Engineer: The target is a Hedgehog/Intein (Hint) domain-containing protein from Paracoccaceae, possibly just one domain of it: MTRSIHDSLLTRNTTCSSSIGATTLPIGTIIYTLDGALPVEYLSPGDRIVTRAGVKKLRGVLTNRSGFQLSFDRPEVFYADGAEIRAI

The starting design is a 68-residue minibinder: MSKIKKVLKFLEFLLKRIKKMSKSKKIQDEADKVLDLVKDIEKTDGDKDELEEAFDEYGDVREEAEKQ

Structure prediction before any mutation:
Amino acid sequence: MTRSIHDSLLTRNTTCSSSIGATTLPIGTIIYTLDGALPVEYLSPGDRIVTRAGVKKLRGVLTNRSGFQLSFDRPEVFYADGAEIRAI
Amino acid sequence: MSKIKKVLKFLEFLLKRIKKMSKSKKIQDEADKVLDLVKDIEKTDGDKDELEEAFDEYGDVREEAEKQ
């Protein structure tokens, strides 16, 4: 249906936001949670994740052939292998 | 389970840097509250629910400051 066609170009500024969680994390990526530093494949919805804005509950985990994408109720910056990662 | 210490050390490091780098006294004060709880939990393997609440409060203060 109608969408922003000009945004469908190669790297258009909305490409990151149109994906379901932005960054794909490989299996074994370490995420800081209140239950410990856990590999991303161990996470489940409802887990308490350390983010830049506080501890937030994980809404969901999308698994695909490239890895894992974390989703939250709103954009959050979390920590994977010690680096700040944006989830959108 | 044994990996919670890594998370606590990371939080301690992050909060100390935030205190040094932030110009906002509100953010510095909230970071101090969370840092104190992190140190307590390291000693006692204790109350993660309090840490969660304090860190959420810190996050709210930070978000308000960043809106300005």
């Amino acid at each position: 249906m109608t969408r922003s066609i000009h945004d469908s170009l190669l790297t258009r500024n909305t490409t990151c936001s149109s994906s379901i969680g932005a960054t794909t994390l490989p299996i074994g990526t370490i995420i800081y949670t209140l239950d410990g530093a856990l590999p991303v494949e161990y996470l489940s919805p409802g887990d308490r994740i350390v983010t830049r804005a506080g501890v937030k509950k994980l809404r969901g985990v999308l698994t695909n052939r490239s890895g894992f994408q974390l989703s939250f109720d709103r954009p959050e910056v979390f920590y994977a292998d010690g680096a700040e990662i944006r989830a959108i | 389970m044994s990996k919670i210490k890594k998370v606590l050390k990371f939080l301690e490091f992050l909060l100390k840097r935030i205190k040094k780098m932030s110009k906002s006294k509100k953010i510095q004060d909230e970071a101090d509250k969370v840092l104190d709880l992190v140190k307590d939990i390291e000693k006692t393997d204790g109350d993660k629910d309090e840490l969660e609440e304090a860190f959420d409060e810190y996050g709210d203060v930070r978000e308000e400051a960043e809106k300005q």

How does it sit?

Analyst: Every structure and binding effect here is computed, not measured. The binder's helix 1 lays V7, F10 and L14 across target Y32 and Y79. On helix 3, F55 rests on target V50, G54 and V55, while D49 and E52 form salt bridges with target R48. Binder R62 lies near the like-charged target R52.

Engineer: The first trial changes the binder's helix 1 with I4F. What happens?

Analyst: I4 packs against target L34, and replacing it is predicted to be neutral. The phenylalanine finds no lasting contact, the pose shifts, and binder V7 leaves target Y32 and A37. The starting design remains the working design.

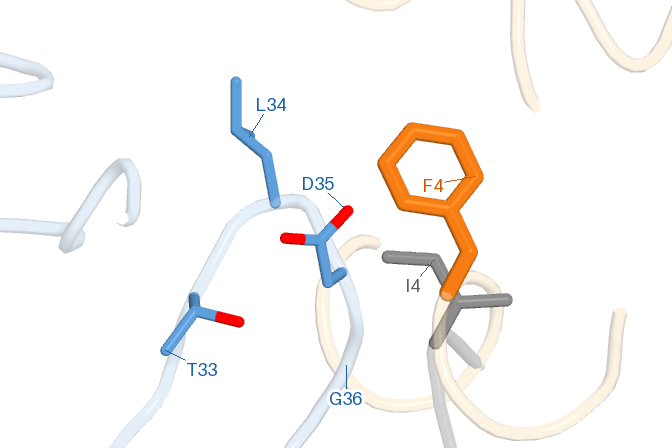
I4F beside target L34, D35 and G36, with the old side chain gray, the new one orange and target residues blue. Each close-up shows one of several predicted models, with close polar atoms joined by dashes; the text counts only contacts that most of the models share.

Engineer: What about Y58Q/G59L on helix 3?

Analyst: Y58 grazes target R52, and G59 grazes target A53 and G54. The variant ranks far lower, with no reliable pose. Leucine may not fit where glycine faces that loop, though losing the aromatic ring could also matter.

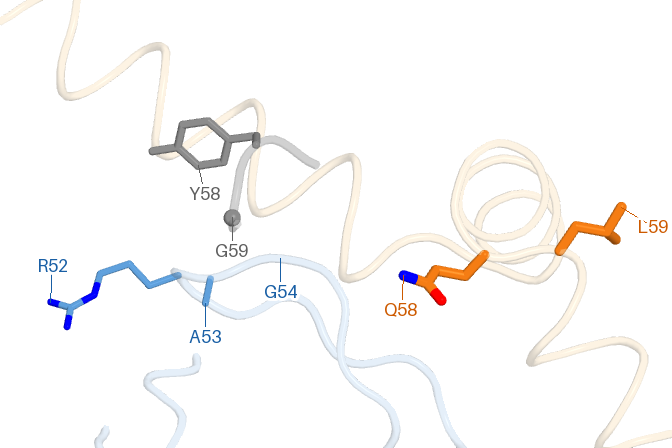
Y58Q/G59L laid onto the earlier pose, near target R52, A53 and G54.

Engineer: And L51W/F55H, on the same helix?

Analyst: L51 brushes target L34, and F55 covers target V50, G54 and V55. The pair is predicted to impair binding severely, and its placement is uncertain. Tryptophan may crowd the interface, or polar histidine may suit the nonpolar patch poorly.

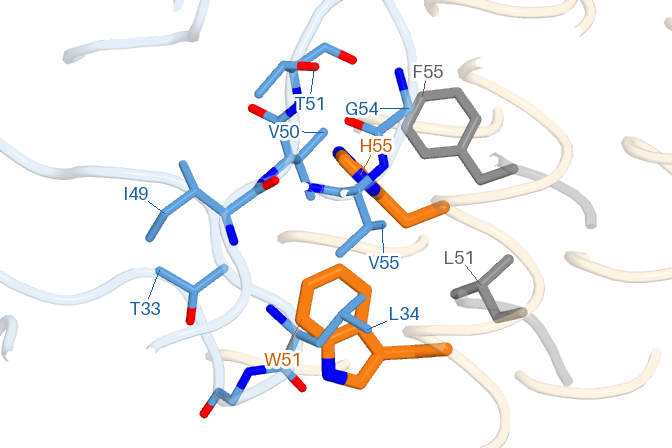
L51W/F55H laid onto the earlier pose, near target L34, V50, G54 and V55.

Engineer: How does F10W/R62Q fare?

Analyst: F10 lies against target Y32 and Y79, and R62 against target R52. Predicted affinity is higher, so this becomes the working design. W10 also reaches target G82, while Q62 keeps its packing without the positive charge. Binder R17 gains a salt bridge to target E84, and binder L51 and Y58 settle onto target L34 and R52, though contacts with target A37 and G54 loosen. Either the larger ring or relief of repulsion could be responsible.

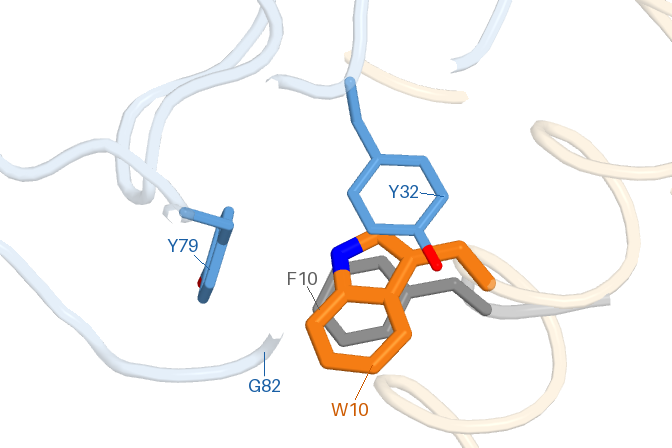
F10W with target Y32, Y79 and G82.

Engineer: Next is L51I, where the leucine now packs against target L34.

Analyst: Predicted affinity is about the same. Isoleucine keeps that contact, so either branching pattern seems acceptable. The working design retains leucine.

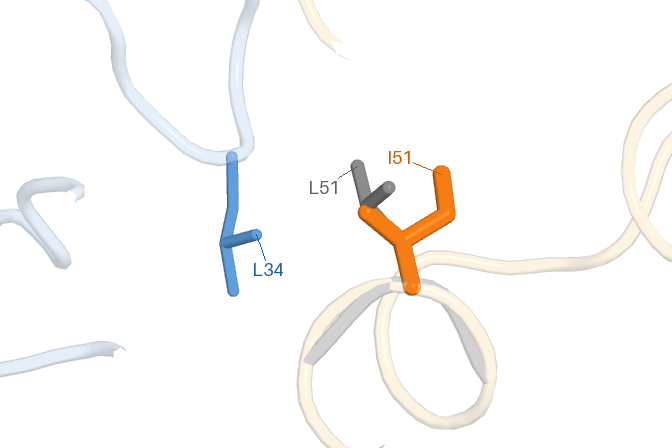
L51I beside target L34.

Engineer: What does K3R/K6P do near the start of helix 1?

Analyst: K3 skims target D35, G36 and A37, and K6 skims target Y32. The variant outperforms the working design in silico and replaces it. R3 makes the same light contacts, and P6 adds a faint one with target A37. That hardly explains the gain, and neither change can be credited alone.

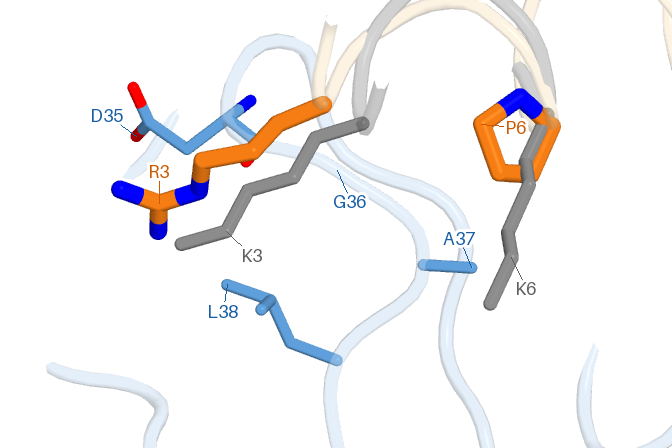
K3R/K6P near target D35, G36, A37 and L38.

Engineer: L14E/Y58R alters both contacting helices. With what result?

Analyst: Both old residues meet target Y79, L14 by packing and Y58 by a hydrogen bond, and Y58 also leans on target R52. The pair is predicted to be strongly deleterious. E14 has no stable contact, and R58 bonds to the backbone of target R52. Binder R3 and I4 gain contacts around target G36 to L38, but W10 loses target G82 and R17 its salt bridge. Charged side chains are probably poor replacements for the packing around target Y79.

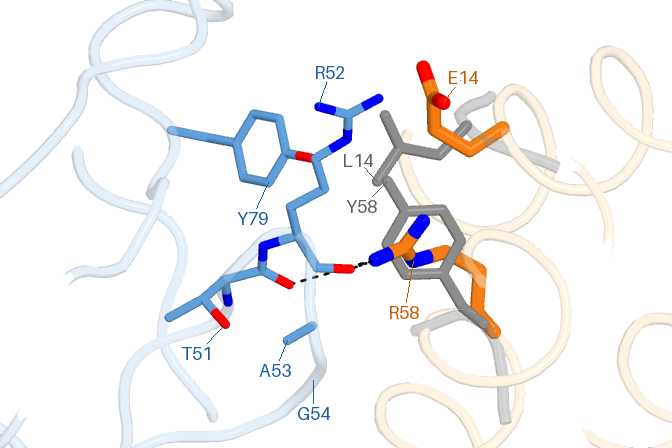
L14E/Y58R near target R52, A53, G54 and Y79.

Engineer: What comes of E52K/F55P?

Analyst: Binder E52 touches target L34 and V55 and pairs with target R48, while F55 sits on target V50 and V55. Predicted affinity is far lower, and no dependable pose emerges. Proline may distort helix 3, since it cannot donate a backbone hydrogen bond, but the charge reversal is a suspect too.

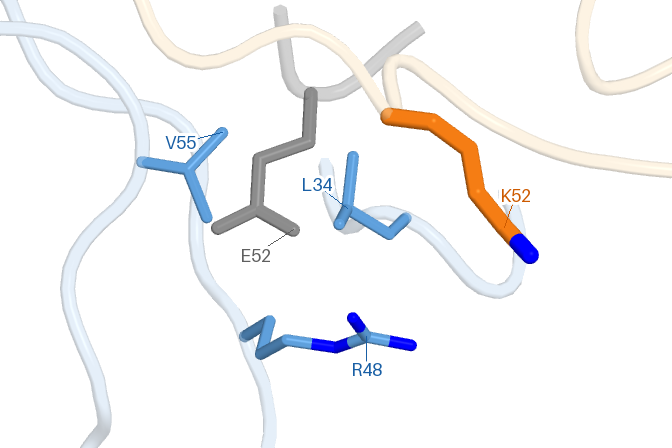
E52K laid onto the earlier pose, near target L34, R48 and V55.

Engineer: Back on helix 1, how about R3W/W10Y?

Analyst: R3 lightly meets target D35, G36 and A37, and W10 packs against target Y32, Y79 and G82. This variant underperforms badly in silico, without a trustworthy pose. A bulky ring at position 3 or a hydroxyl buried at position 10 might be responsible.

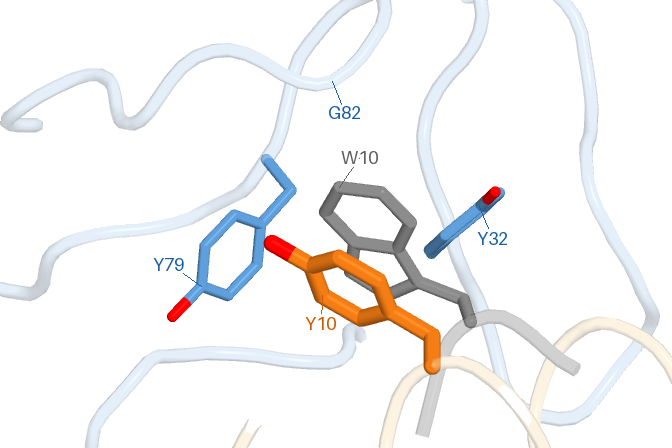
W10Y with target Y32, Y79 and G82.

Engineer: And F55V, given that the phenylalanine rests on target V50 and V55?

Analyst: It is predicted to improve binding greatly, and it joins the working design. The new valine contacts both of those residues plus target G54, and binder D56 now packs against target V55. A compact nonpolar side chain probably lets helix 3 seat more snugly, without histidine's polarity or proline's backbone strain.

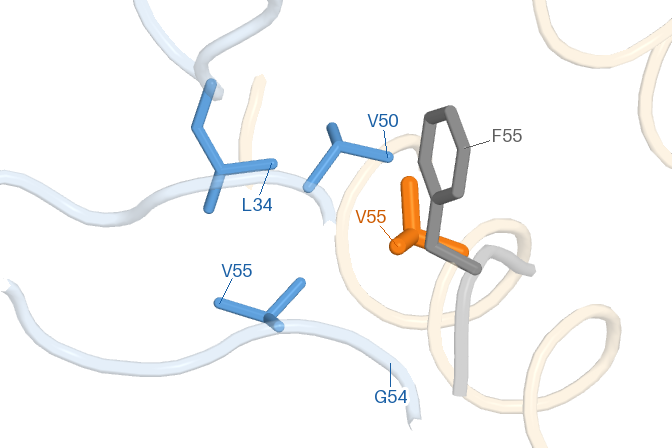
F55V with target L34, V50, G54 and V55.

Engineer: W10F restores the original residue. What follows?

Analyst: W10 spans target Y32, Y79 and G82, and the reversal is predicted to be neutral. Phenylalanine covers the same residues, though binder R3 loses a hydrogen bond it now makes to the backbone of target D35. Tryptophan stays, but its size looks unnecessary here. That hints that R62Q drove their joint gain, although the design has changed since.

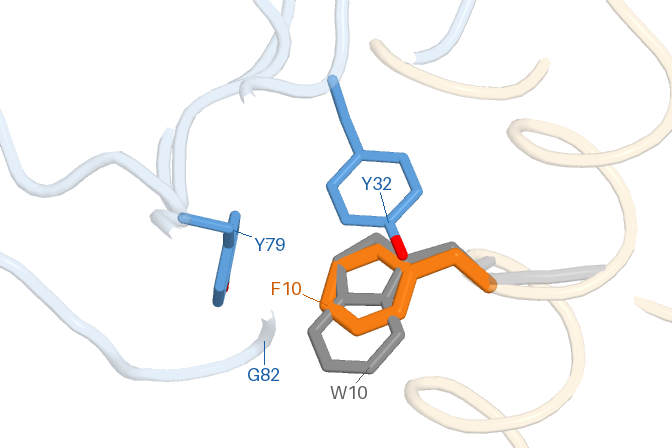
W10F with target Y32, Y79 and G82.

Engineer: What about G59M/E66D on helix 3?

Analyst: G59 just reaches target R52, A53 and G54, and E66 forms a salt bridge with target R52. The variant ranks much lower and cannot be placed with confidence. Shorter aspartate may miss the arginine. Still, both trials that enlarge G59 lose the pose, which suggests little room there, though neither isolates it.

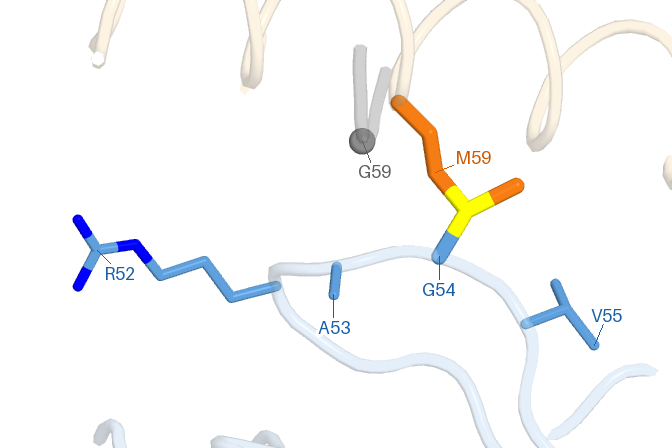
G59M laid onto the earlier pose, near target R52, A53, G54 and V55.

Engineer: Then K48T, replacing a lysine that packs on target L34 and pairs with target D35.

Analyst: Predicted affinity holds roughly level. Threonine only brushes target L34 and R48, so the salt bridge appears dispensable, perhaps because water competes for such pairs. Lysine remains.

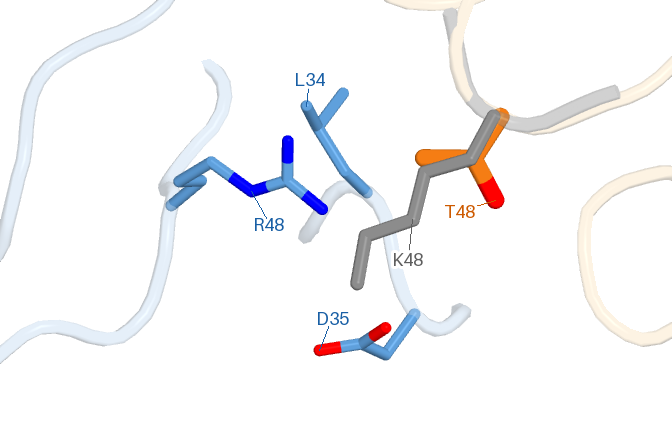
K48T near target L34, D35 and R48.

Engineer: How does K9R/Y58F compare?

Analyst: K9 has no persistent target contact, while Y58 lies against target R52 and hydrogen-bonds to target Y79. The variant ranks about equally and is not adopted. R9 also stays clear of the target, and F58 keeps the packing without the hydrogen bond. Binder R3's backbone bond disappears too. The ring at 58 seems more useful than its hydroxyl.

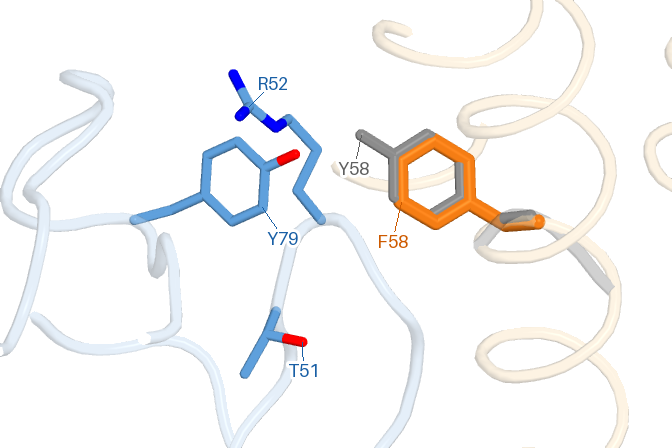
Y58F with target T51, R52 and Y79.

Engineer: What does E52K do on its own?

Analyst: In the working design, binder E52 packs against target L34 and V55 but no longer pairs with target R48. The change is predicted to be neutral and is left out. Lysine keeps the packing, presumably through its carbon chain, while binder R3's bond drops away. This points toward proline as the problem in E52K/F55P, though the glutamate had a salt bridge to lose then.

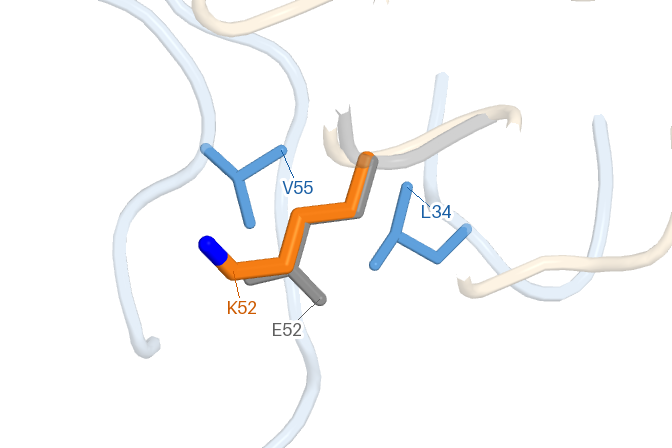
E52K with target L34 and V55.

Engineer: And D56N?

Analyst: Binder D56 packs against target V55 and hydrogen-bonds to its backbone. The variant performs comparably in silico, so aspartate stays. Asparagine preserves both interactions, suggesting that the charge is unnecessary. Binder R3 again lets go of target D35.

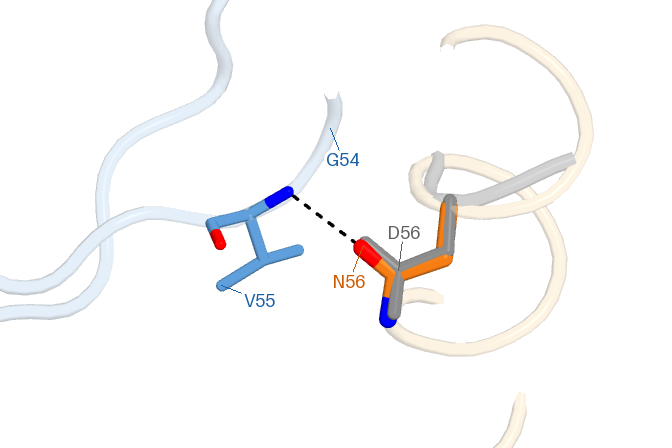
D56N with target G54 and V55.

Engineer: What is the effect of D45H/Y58F?

Analyst: D45 sits in a binder loop with no regular target contact, and Y58 engages target R52 and Y79. The pair is predicted to leave binding essentially unchanged and is not kept. H45 makes no steady contact, and F58 still packs on target R52. Binder R3's bond is lost once more, apparently at little cost.

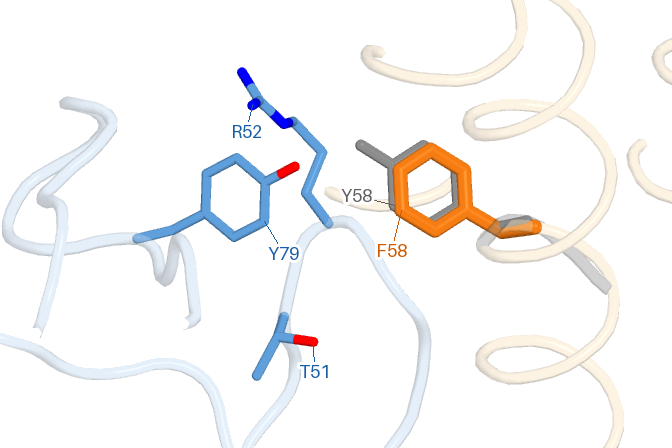
Y58F beside target T51, R52 and Y79.

Engineer: Which design is best overall?

Analyst: The one carrying K3R/K6P/F10W/F55V/R62Q. It ranks far higher than the start, and its predicted interface is confident.

Its sequence is: MSRIKPVLKWLEFLLKRIKKMSKSKKIQDEADKVLDLVKDIEKTDGDKDELEEAVDEYGDVQEEAEKQ

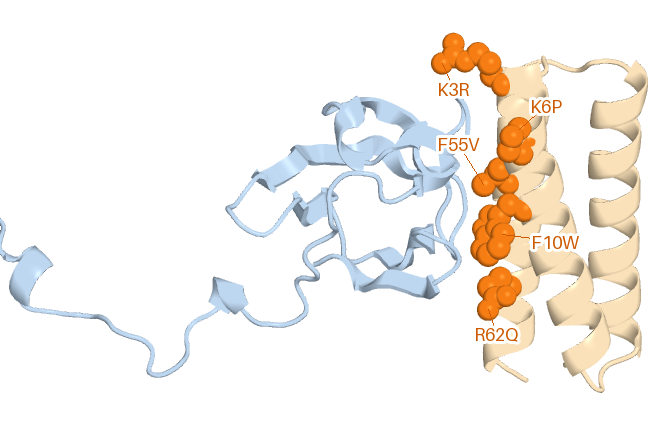
The whole final complex, with the target pale blue, the binder pale orange and side chains that differ from the start as orange spheres.

Engineer: So what does this target want from a binder?

Analyst: On helix 1, the predictions favor nonpolar cover for target Y32 and Y79: valine at 7, tryptophan or phenylalanine at 10, and leucine at 14. Binder R17 adds a salt bridge to target E84. Arginine at 3 and proline at 6 are favored together, for unclear reasons.

On helix 3, the clearest preference is a compact valine at 55, against target V50, G54 and V55. Leucine or isoleucine at 51 suits target L34, and aspartate or asparagine at 56 bonds to the target backbone. Around target R52, the predictions favor an aromatic ring at 58, glycine at 59, uncharged glutamine at 62 and glutamate at 66, though these rest on paired changes. Charge at binder positions 48 and 52 seems to matter little.

The changes to avoid also come from pairs, so individual blame is uncertain: bulk at 59, proline or histidine at 55, tryptophan at 3 or 51, tyrosine at 10, and charges in place of the packing side chains at 14 and 58.